# A nanobody against a carrier domain, one side chain at a time

A single tyrosine stood out on this patch of protein, the only aromatic ring in a site rich in leucines, valines and serines. It belonged to our target, a carrier domain-containing protein from Bacillaceae, and the binder was a nanobody. Every structure and every effect on binding described here was computed rather than measured.

The target sequence: MTFDQFRQLIADISHAPIEAIQEHSSFRDDIGIDSLQMVNLLVAVAEKTGVSLGNLTDSDDYVSPGNLYYALFGGN

The starting nanobody: EVQLVESGGGLVQAGGSLRLSCVASGIDLSSAVLAWYRQPPGNERDWVATIVAIITGYADSVKGRFTVSRDNAKNTLYLQMNSLEPEDTATYYCWDYFNDIWGQGTLVTVSS

Computed backbone of the complex, before any changes:
Amino acid sequence: MTFDQFRQLIADISHAPIEAIQEHSSFRDDIGIDSLQMVNLLVAVAEKTGVSLGNLTDSDDYVSPGNLYYALFGGN
Amino acid sequence: EVQLVESGGGLVQAGGSLRLSCVASGIDLSSAVLAWYRQPPGNERDWVATIVAIITGYADSVKGRFTVSRDNAKNTLYLQMNSLEPEDTATYYCWDYFNDIWGQGTLVTVSS
Repeated sequence: MTFDQFRQLIADISHAPIEAIQEHSSFRDDIGIDSLQMVNLLVAVAEKTGVSLGNLTDSDDYVSPGNLYYALFGGN
Repeated sequence: EVQLVESGGGLVQAGGSLRLSCVASGIDLSSAVLAWYRQPPGNERDWVATIVAIITGYADSVKGRFTVSRDNAKNTLYLQMNSLEPEDTATYYCWDYFNDIWGQGTLVTVSS
């Protein structure tokens, strides 16, 4: 999954405009993701890609699309 | 208004078991991203387990020994810890993503 595909998935779930969904945007403060939307996002990513949620080891991984994407996919 | 309160910690011998509880007030745990972390003495806080809906994830060091679960009727998150080792000695915290809040922690001491 590319970062742009990930941004579109966030937009679909949050109903936020794609322009608000940037690498350093705050999920909570800038995008406005609530608790259920975050649950739905994580479930959708796991279902579409098979990626493990066990890679999310730092609470800061959940702060922004860039942090979350890197934690899930960005470790080479 | 929103609080997480951990309990169930204590002194246990190696090989023993404990169940930790995290009781939430002011939030509904049924639609939350929840995790357990632990801070060994003199060390940084380490991730232990996460539960998102029915999906769970575990740190490699606890896989097969620890189980995270929740009881939505009691608004409580659990961590069942089996086959405890001295290296599991830490203060255990629950964390809620949405509110970015931590409980006060409960101390687990595993003696050899």

Residues are numbered sequentially along each chain, not by an antibody scheme. Each round made one substitution in the parent, meaning the best design so far. The first parent was the starting nanobody, which could not be placed on the target with any confidence.

## The CDR3 and CDR2 loops

Round 1 was D100E, in the binder's CDR3. The thing to know about D100E is that it weakened the predicted interaction with the target. Glutamate kept the negative charge and added a methylene of reach. Neither version had a reliable pose, so there were no contacts to explain the difference, and the aspartate stayed.

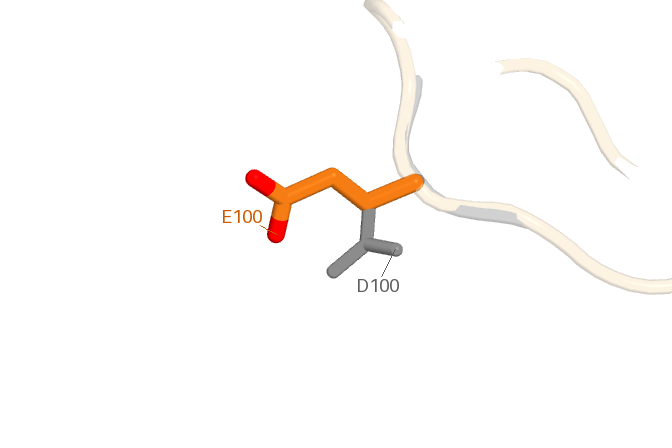
D100E, with the old binder laid onto the new pose, the old side chain in gray and the new in orange; target residues, blue in close-ups, are too distant to be drawn here. The close-ups each come from a single predicted structure, whose polar contacts are dashed; the text follows the consensus of the predictions, so the two can differ.

Round 2 was I54Y, in CDR2. The modelled complex was likely tighter than with the parent. A credible pose now appeared, in which binder Y54 lay against target V43 and hydrogen-bonded to target E47. Tyrosine plausibly suited this helix because it offered a ring to the valine and a hydroxyl to the carboxylate, whereas isoleucine offered only hydrocarbon. I54Y was carried forward.

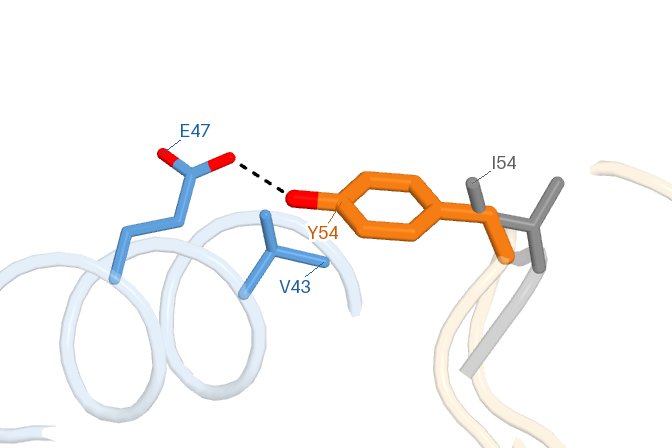
I54Y, with target V43 and E47.

Round 3 was Y97H, in CDR3. Predicted affinity, with the parent as reference, decreased. Binder Y97 had rested against target M38 and Y62 and hydrogen-bonded to the backbone of Y62. With histidine, the binder's placement became uncertain. In this parent's pose, the shorter side chain may have been unable to reach the same partners.

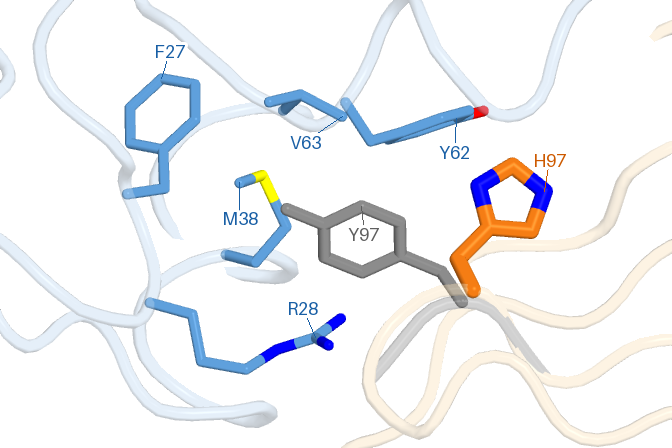
Y97H laid onto the parent's pose, with target residues including M38 and Y62.

Round 4 was D100N. Honestly, this mutant looked like a wash in the predictions. Binder D100 had only grazed target R28, and the asparagine only grazed target S59. With so little contact, the charge apparently mattered little at this stage, and the parent was kept.

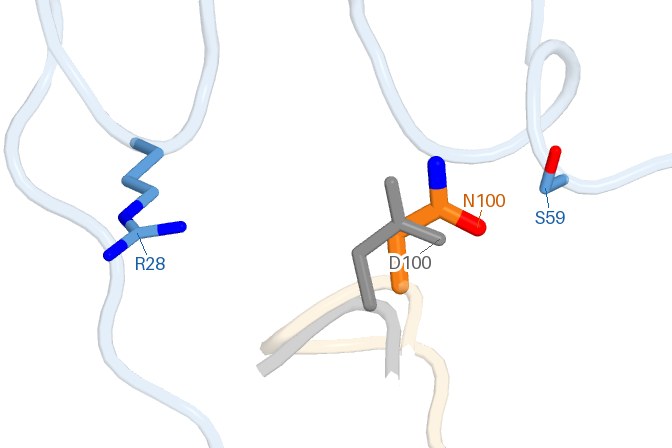
D100N, with target R28 and S59.

## Around the target's leucines and tyrosine

Round 5 was I55W, in CDR2. The thing to know here is that the computed interaction weakened. Binder I55 had nestled against target V43 and L53, an aliphatic side chain among its own kind. With tryptophan, no dependable pose emerged. The indole was presumably too bulky for that spot, despite being hydrophobic.

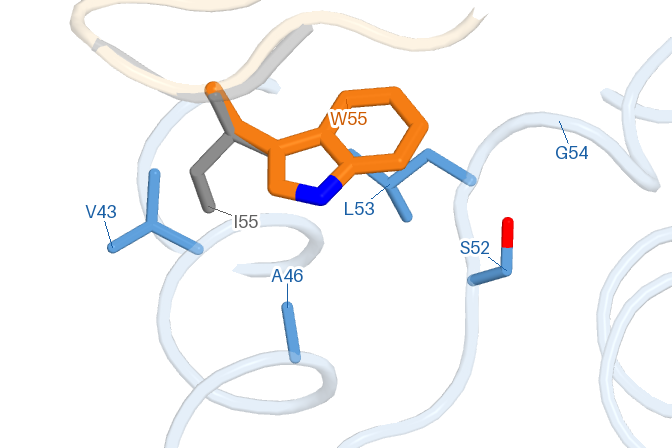
I55W laid onto the parent's pose, with target residues including V43, A46 and L53.

Round 6 was T50E, also in CDR2. The predicted complex was likely looser than the parent's. Binder T50 had sat just within reach of target L56 and Y62, and the glutamate variant could not be placed reliably. A longer, charged side chain beside those largely nonpolar residues may have had to shed water with no positive partner to compensate.

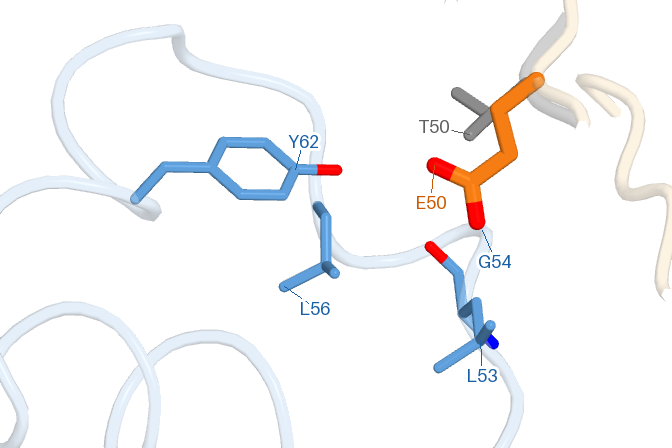
T50E, with target L53, G54, L56 and Y62.

Round 7 was W95Y, in CDR3. Relative to the parent, predicted affinity was maintained. Binder W95 had leaned on target S59 and Y62, and the smaller tyrosine kept only S59. Nearby, binder Y97 traded target M38 for D58, while binder F98 picked up M38. That reshuffling may have offset the loss, but it brought no clear gain, so W95 stayed.

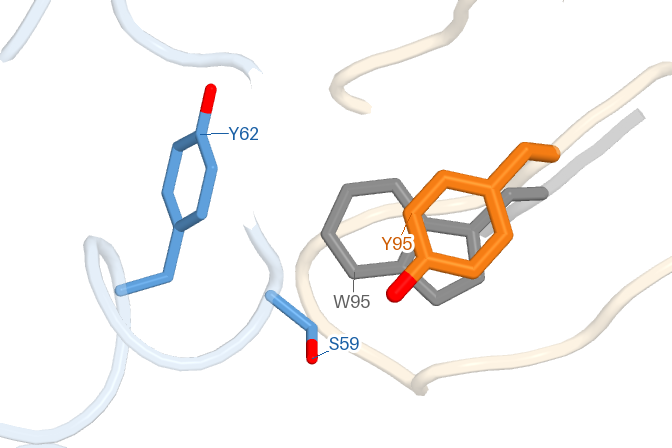
W95Y, with target S59 and Y62.

Round 8 was Y97R. Honestly, the modelled mutant looked like a large step backward. Where the binder's tyrosine had engaged target M38 and Y62, arginine left no trustworthy pose. A flexible chain ending in a positive charge was probably a poor stand-in for a ring against that surface.

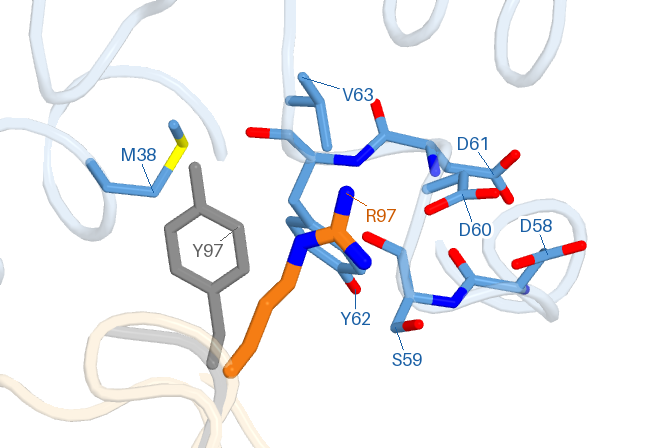
Y97R laid onto the parent's pose, with target residues including M38, D58 and Y62.

## The target loop from S52 to D58

Round 9 was G57D, in CDR2. The thing to know about G57D is that it greatly strengthened the predicted interaction. Binder G57 had made no consistent contact, whereas the aspartate hydrogen-bonded to target S52 and to the backbone of target L53. Loops often leave backbone amides available, and a carboxylate is a good acceptor for both amides and hydroxyls.

The pose shifted as well. Binder T50 settled against target L53, and binder W95 against target L56 and T57. In exchange, binder S31 lost its backbone hydrogen bond to target S35 and its contact with L36, and binder V33 left target L42. Anchoring the target loop seemed to outweigh those CDR1 losses. G57D joined I54Y in the parent.

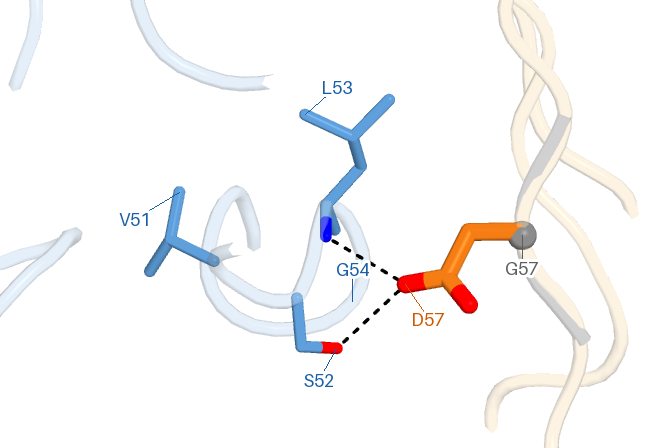
G57D, with the old binder laid onto the new pose, beside target V51, S52, L53 and G54.

Round 10 was Y97F. The computed complex was likely no different in strength from the parent's. In the shifted pose, binder Y97 lay against target L56, D58, S59 and Y62, without its earlier hydrogen bond. Phenylalanine kept those neighbors and added target D61, while binder S31 gained target L36 and binder W95 gained target D58. The hydroxyl therefore seemed dispensable in this pose, though the parent kept its tyrosine.

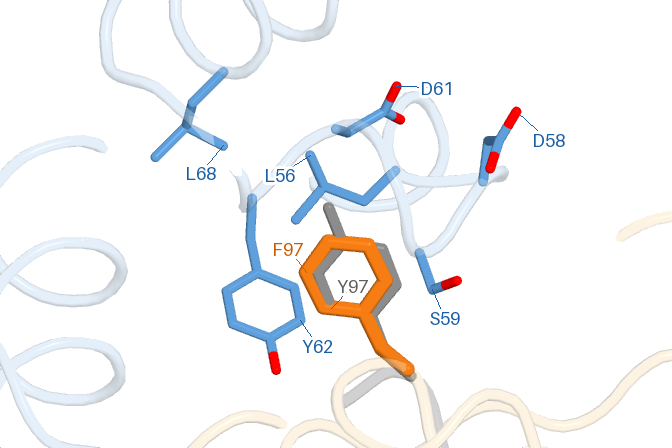
Y97F, with target residues including L56, D58, S59, D61 and Y62.

## CDR1 and the helix at target S35

Round 11 was S31G, in CDR1. Predicted affinity fell sharply from the parent's. Binder S31 had pressed against target S35, while glycine only brushed target S35 and V39. That modest change hardly explained so large a drop. One possibility is that glycine, lacking a side chain, made the loop too flexible.

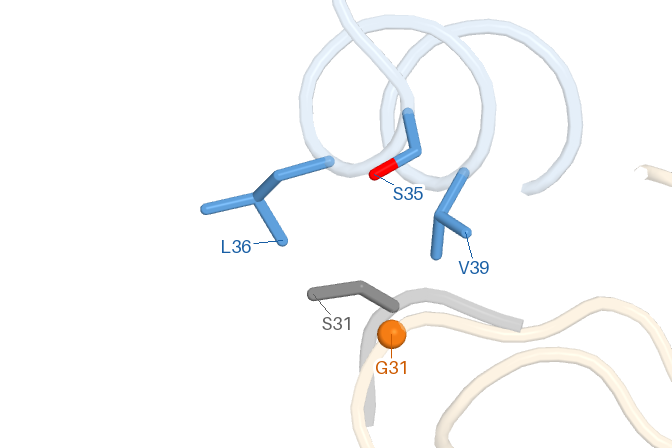
S31G, with target S35, L36 and V39.

## The target surface from S52 to Y62

Round 12 was Y97I. Frankly, this mutant looked like a big step backward in the predictions. Of the tyrosine's target partners, L56, D58, S59 and Y62, isoleucine kept only Y62. Binder W95 also lost target L56, and binder F98 lost target V39 and a backbone hydrogen bond to target Y62. The CDR1 contacts given up in round 9 returned but did not make up the difference. A branched aliphatic side chain apparently could not cover this surface as a flat ring did.

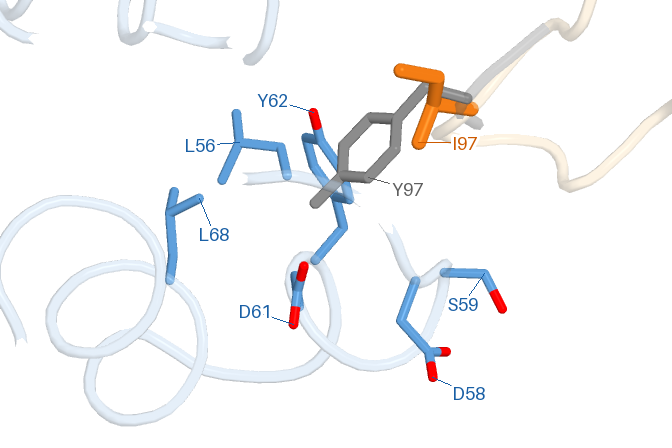
Y97I, with target residues including L56, D58, S59 and Y62.

Round 13 tried Y97R again, now in the parent carrying D57. The point to take away is that it severely weakened the modelled interaction. The tyrosine's spread of contacts, from target L56 to Y62, gave way to an unresolved pose. Target D58 and D61 offered negative charges nearby, but these evidently did not compensate for losing the ring.

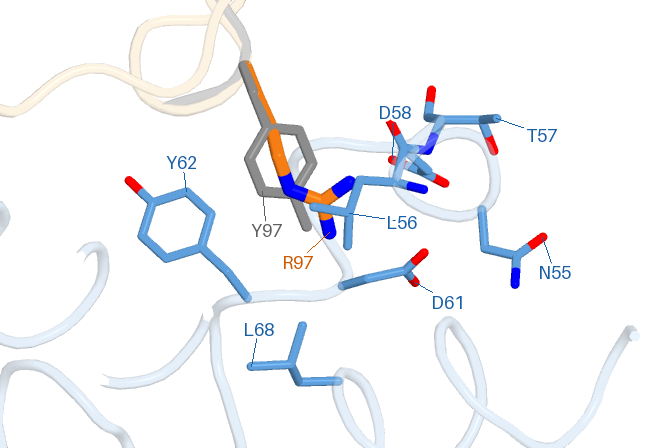
Y97R laid onto the parent's pose, with target residues including L56, D58, D61 and Y62.

Round 14 was D57R. The predicted complex was likely much looser than with the parent. Binder D57 had hydrogen-bonded to target S52 and the L53 backbone, and with arginine no convincing placement remained. Arginine is long, positive and a hydrogen-bond donor, so the result supported the idea that this loop favored a short acceptor.

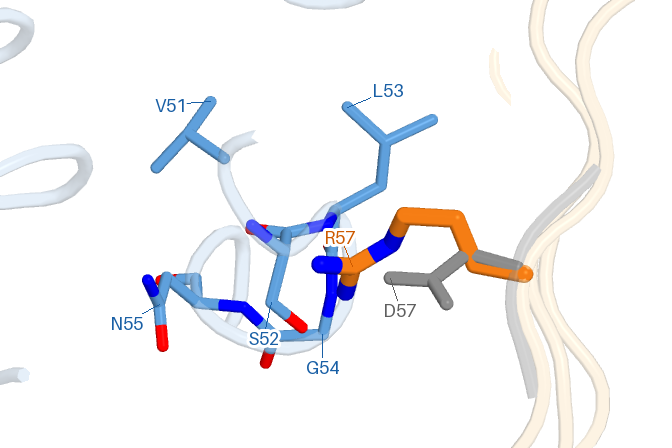
D57R laid onto the parent's pose, with target residues including S52, L53 and G54.

Round 15 revisited Y97H. With the parent as reference, predicted affinity increased greatly. Histidine gave up the tyrosine's contacts with target D58 and S59, stayed against L56 and Y62, and hydrogen-bonded to Y62. Elsewhere, binder S31 gained target L36, binder I55 gained target A46, and binder V52 moved from target L53 to L42. Binder W95 lost target L56, and binder F98 lost its backbone hydrogen bond to target Y62.

Remember that this same substitution had lowered predicted affinity in round 3. The two parents differed only by G57D, so the shifted pose had probably put a compact, polar ring where it could both pack and hydrogen-bond. Y97H was carried forward with I54Y and G57D.

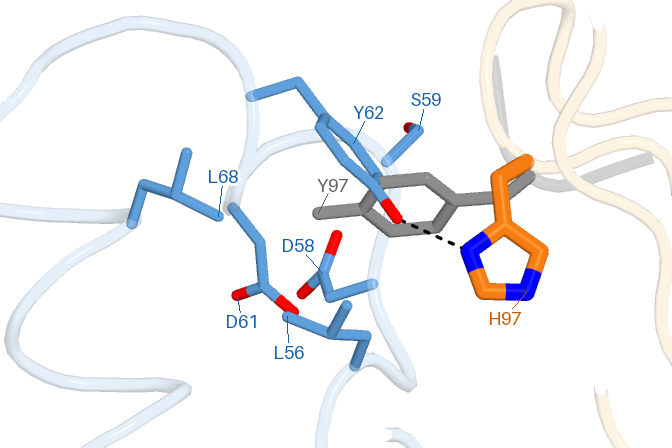
Y97H, with target residues including L56, D58, S59 and Y62.

## The target helix from S35 to E47

Round 16 was A53F, in CDR2. Honestly, the computed mutant looked like a step backward. Binder A53 had only skimmed target V39 and V43, and the much larger phenylalanine did no more. Meanwhile, binder Y54 lost its packing against target E47. The added bulk seemed to disturb a useful neighbor without finding a seat of its own.

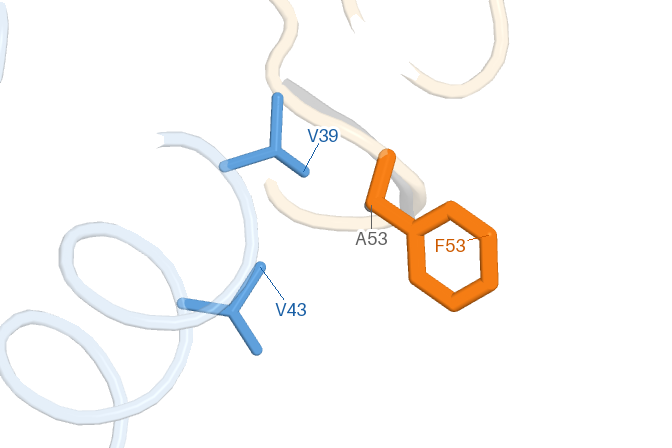
A53F, with target V39 and V43.

Round 17 was I55F. The thing to know about I55F is that it weakened the predicted interaction. Binder I55 had sat against target V43 and A46, and phenylalanine kept A46 but exchanged V43 for L53. Binder V52 in turn slid from target L42 to V43. Together with the earlier tryptophan, this suggested that aromatic rings fitted here less well than isoleucine.

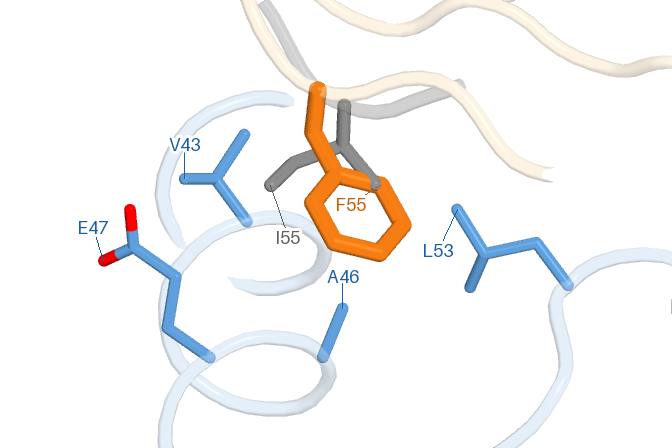
I55F, with target V43, A46, E47 and L53.

Round 18 was S31D. The modelled complex was likely about as tight as the parent's. Binder S31 had rested on target S35 and L36, while aspartate made only glancing contact with those residues and target V39. Since lighter contact was tolerated here, glycine's earlier penalty may have owed more to backbone freedom than to lost packing. The serine stayed.

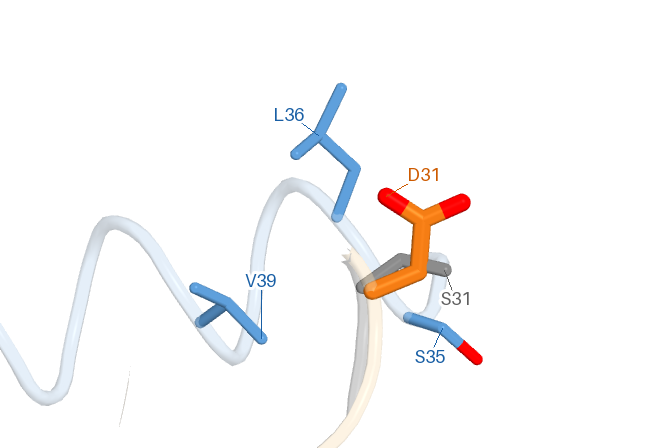
S31D, with target S35, L36 and V39.

## The interface as a whole

The best design overall came from round 15 and carried I54Y, G57D and Y97H. It had a confidently modelled interface and was predicted to bind far better than the starting nanobody.

Its sequence: EVQLVESGGGLVQAGGSLRLSCVASGIDLSSAVLAWYRQPPGNERDWVATIVAYITDYADSVKGRFTVSRDNAKNTLYLQMNSLEPEDTATYYCWDHFNDIWGQGTLVTVSS

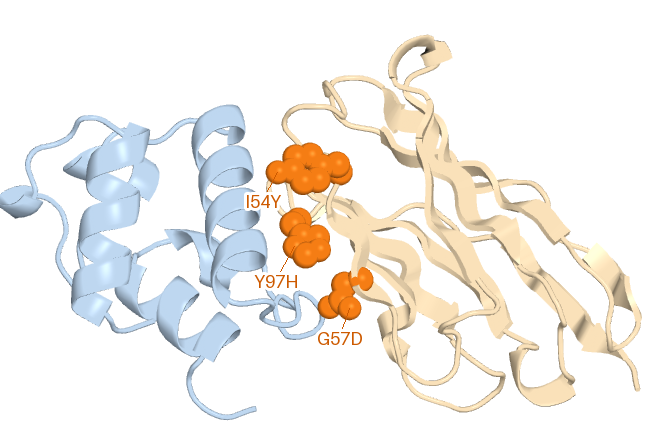
The whole final complex, with the target in pale blue, the binder in pale orange, and the side chains changed by I54Y, G57D and Y97H as orange spheres.

So what did this target want from a binder? In CDR2, the predictions favored a short hydrogen-bond acceptor at position 57, facing target S52 and the L53 backbone, and a ring with a donor at position 54, spanning target V43 and E47. Binder V52 and I55 supplied modest aliphatic side chains along the target helix, while binder T50 and framework W47 met target L53 and G54, respectively.

In CDR3, they favored a ring at position 97 against target L56 and Y62, with histidine the best of those tried, but only once binder D57 was present. Around it, binder W95 covered target T57 and D58, and binder F98 bridged target S35, M38 and V39 to Y62.

The changes to avoid in the binder, by these predictions, were aromatic bulk at 53 or 55, glutamate at 50 and perhaps 100, glycine at 31, isoleucine at 97, and arginine at 57 or 97. They favored snug side chains with well-placed hydrogen bonds over added size alone.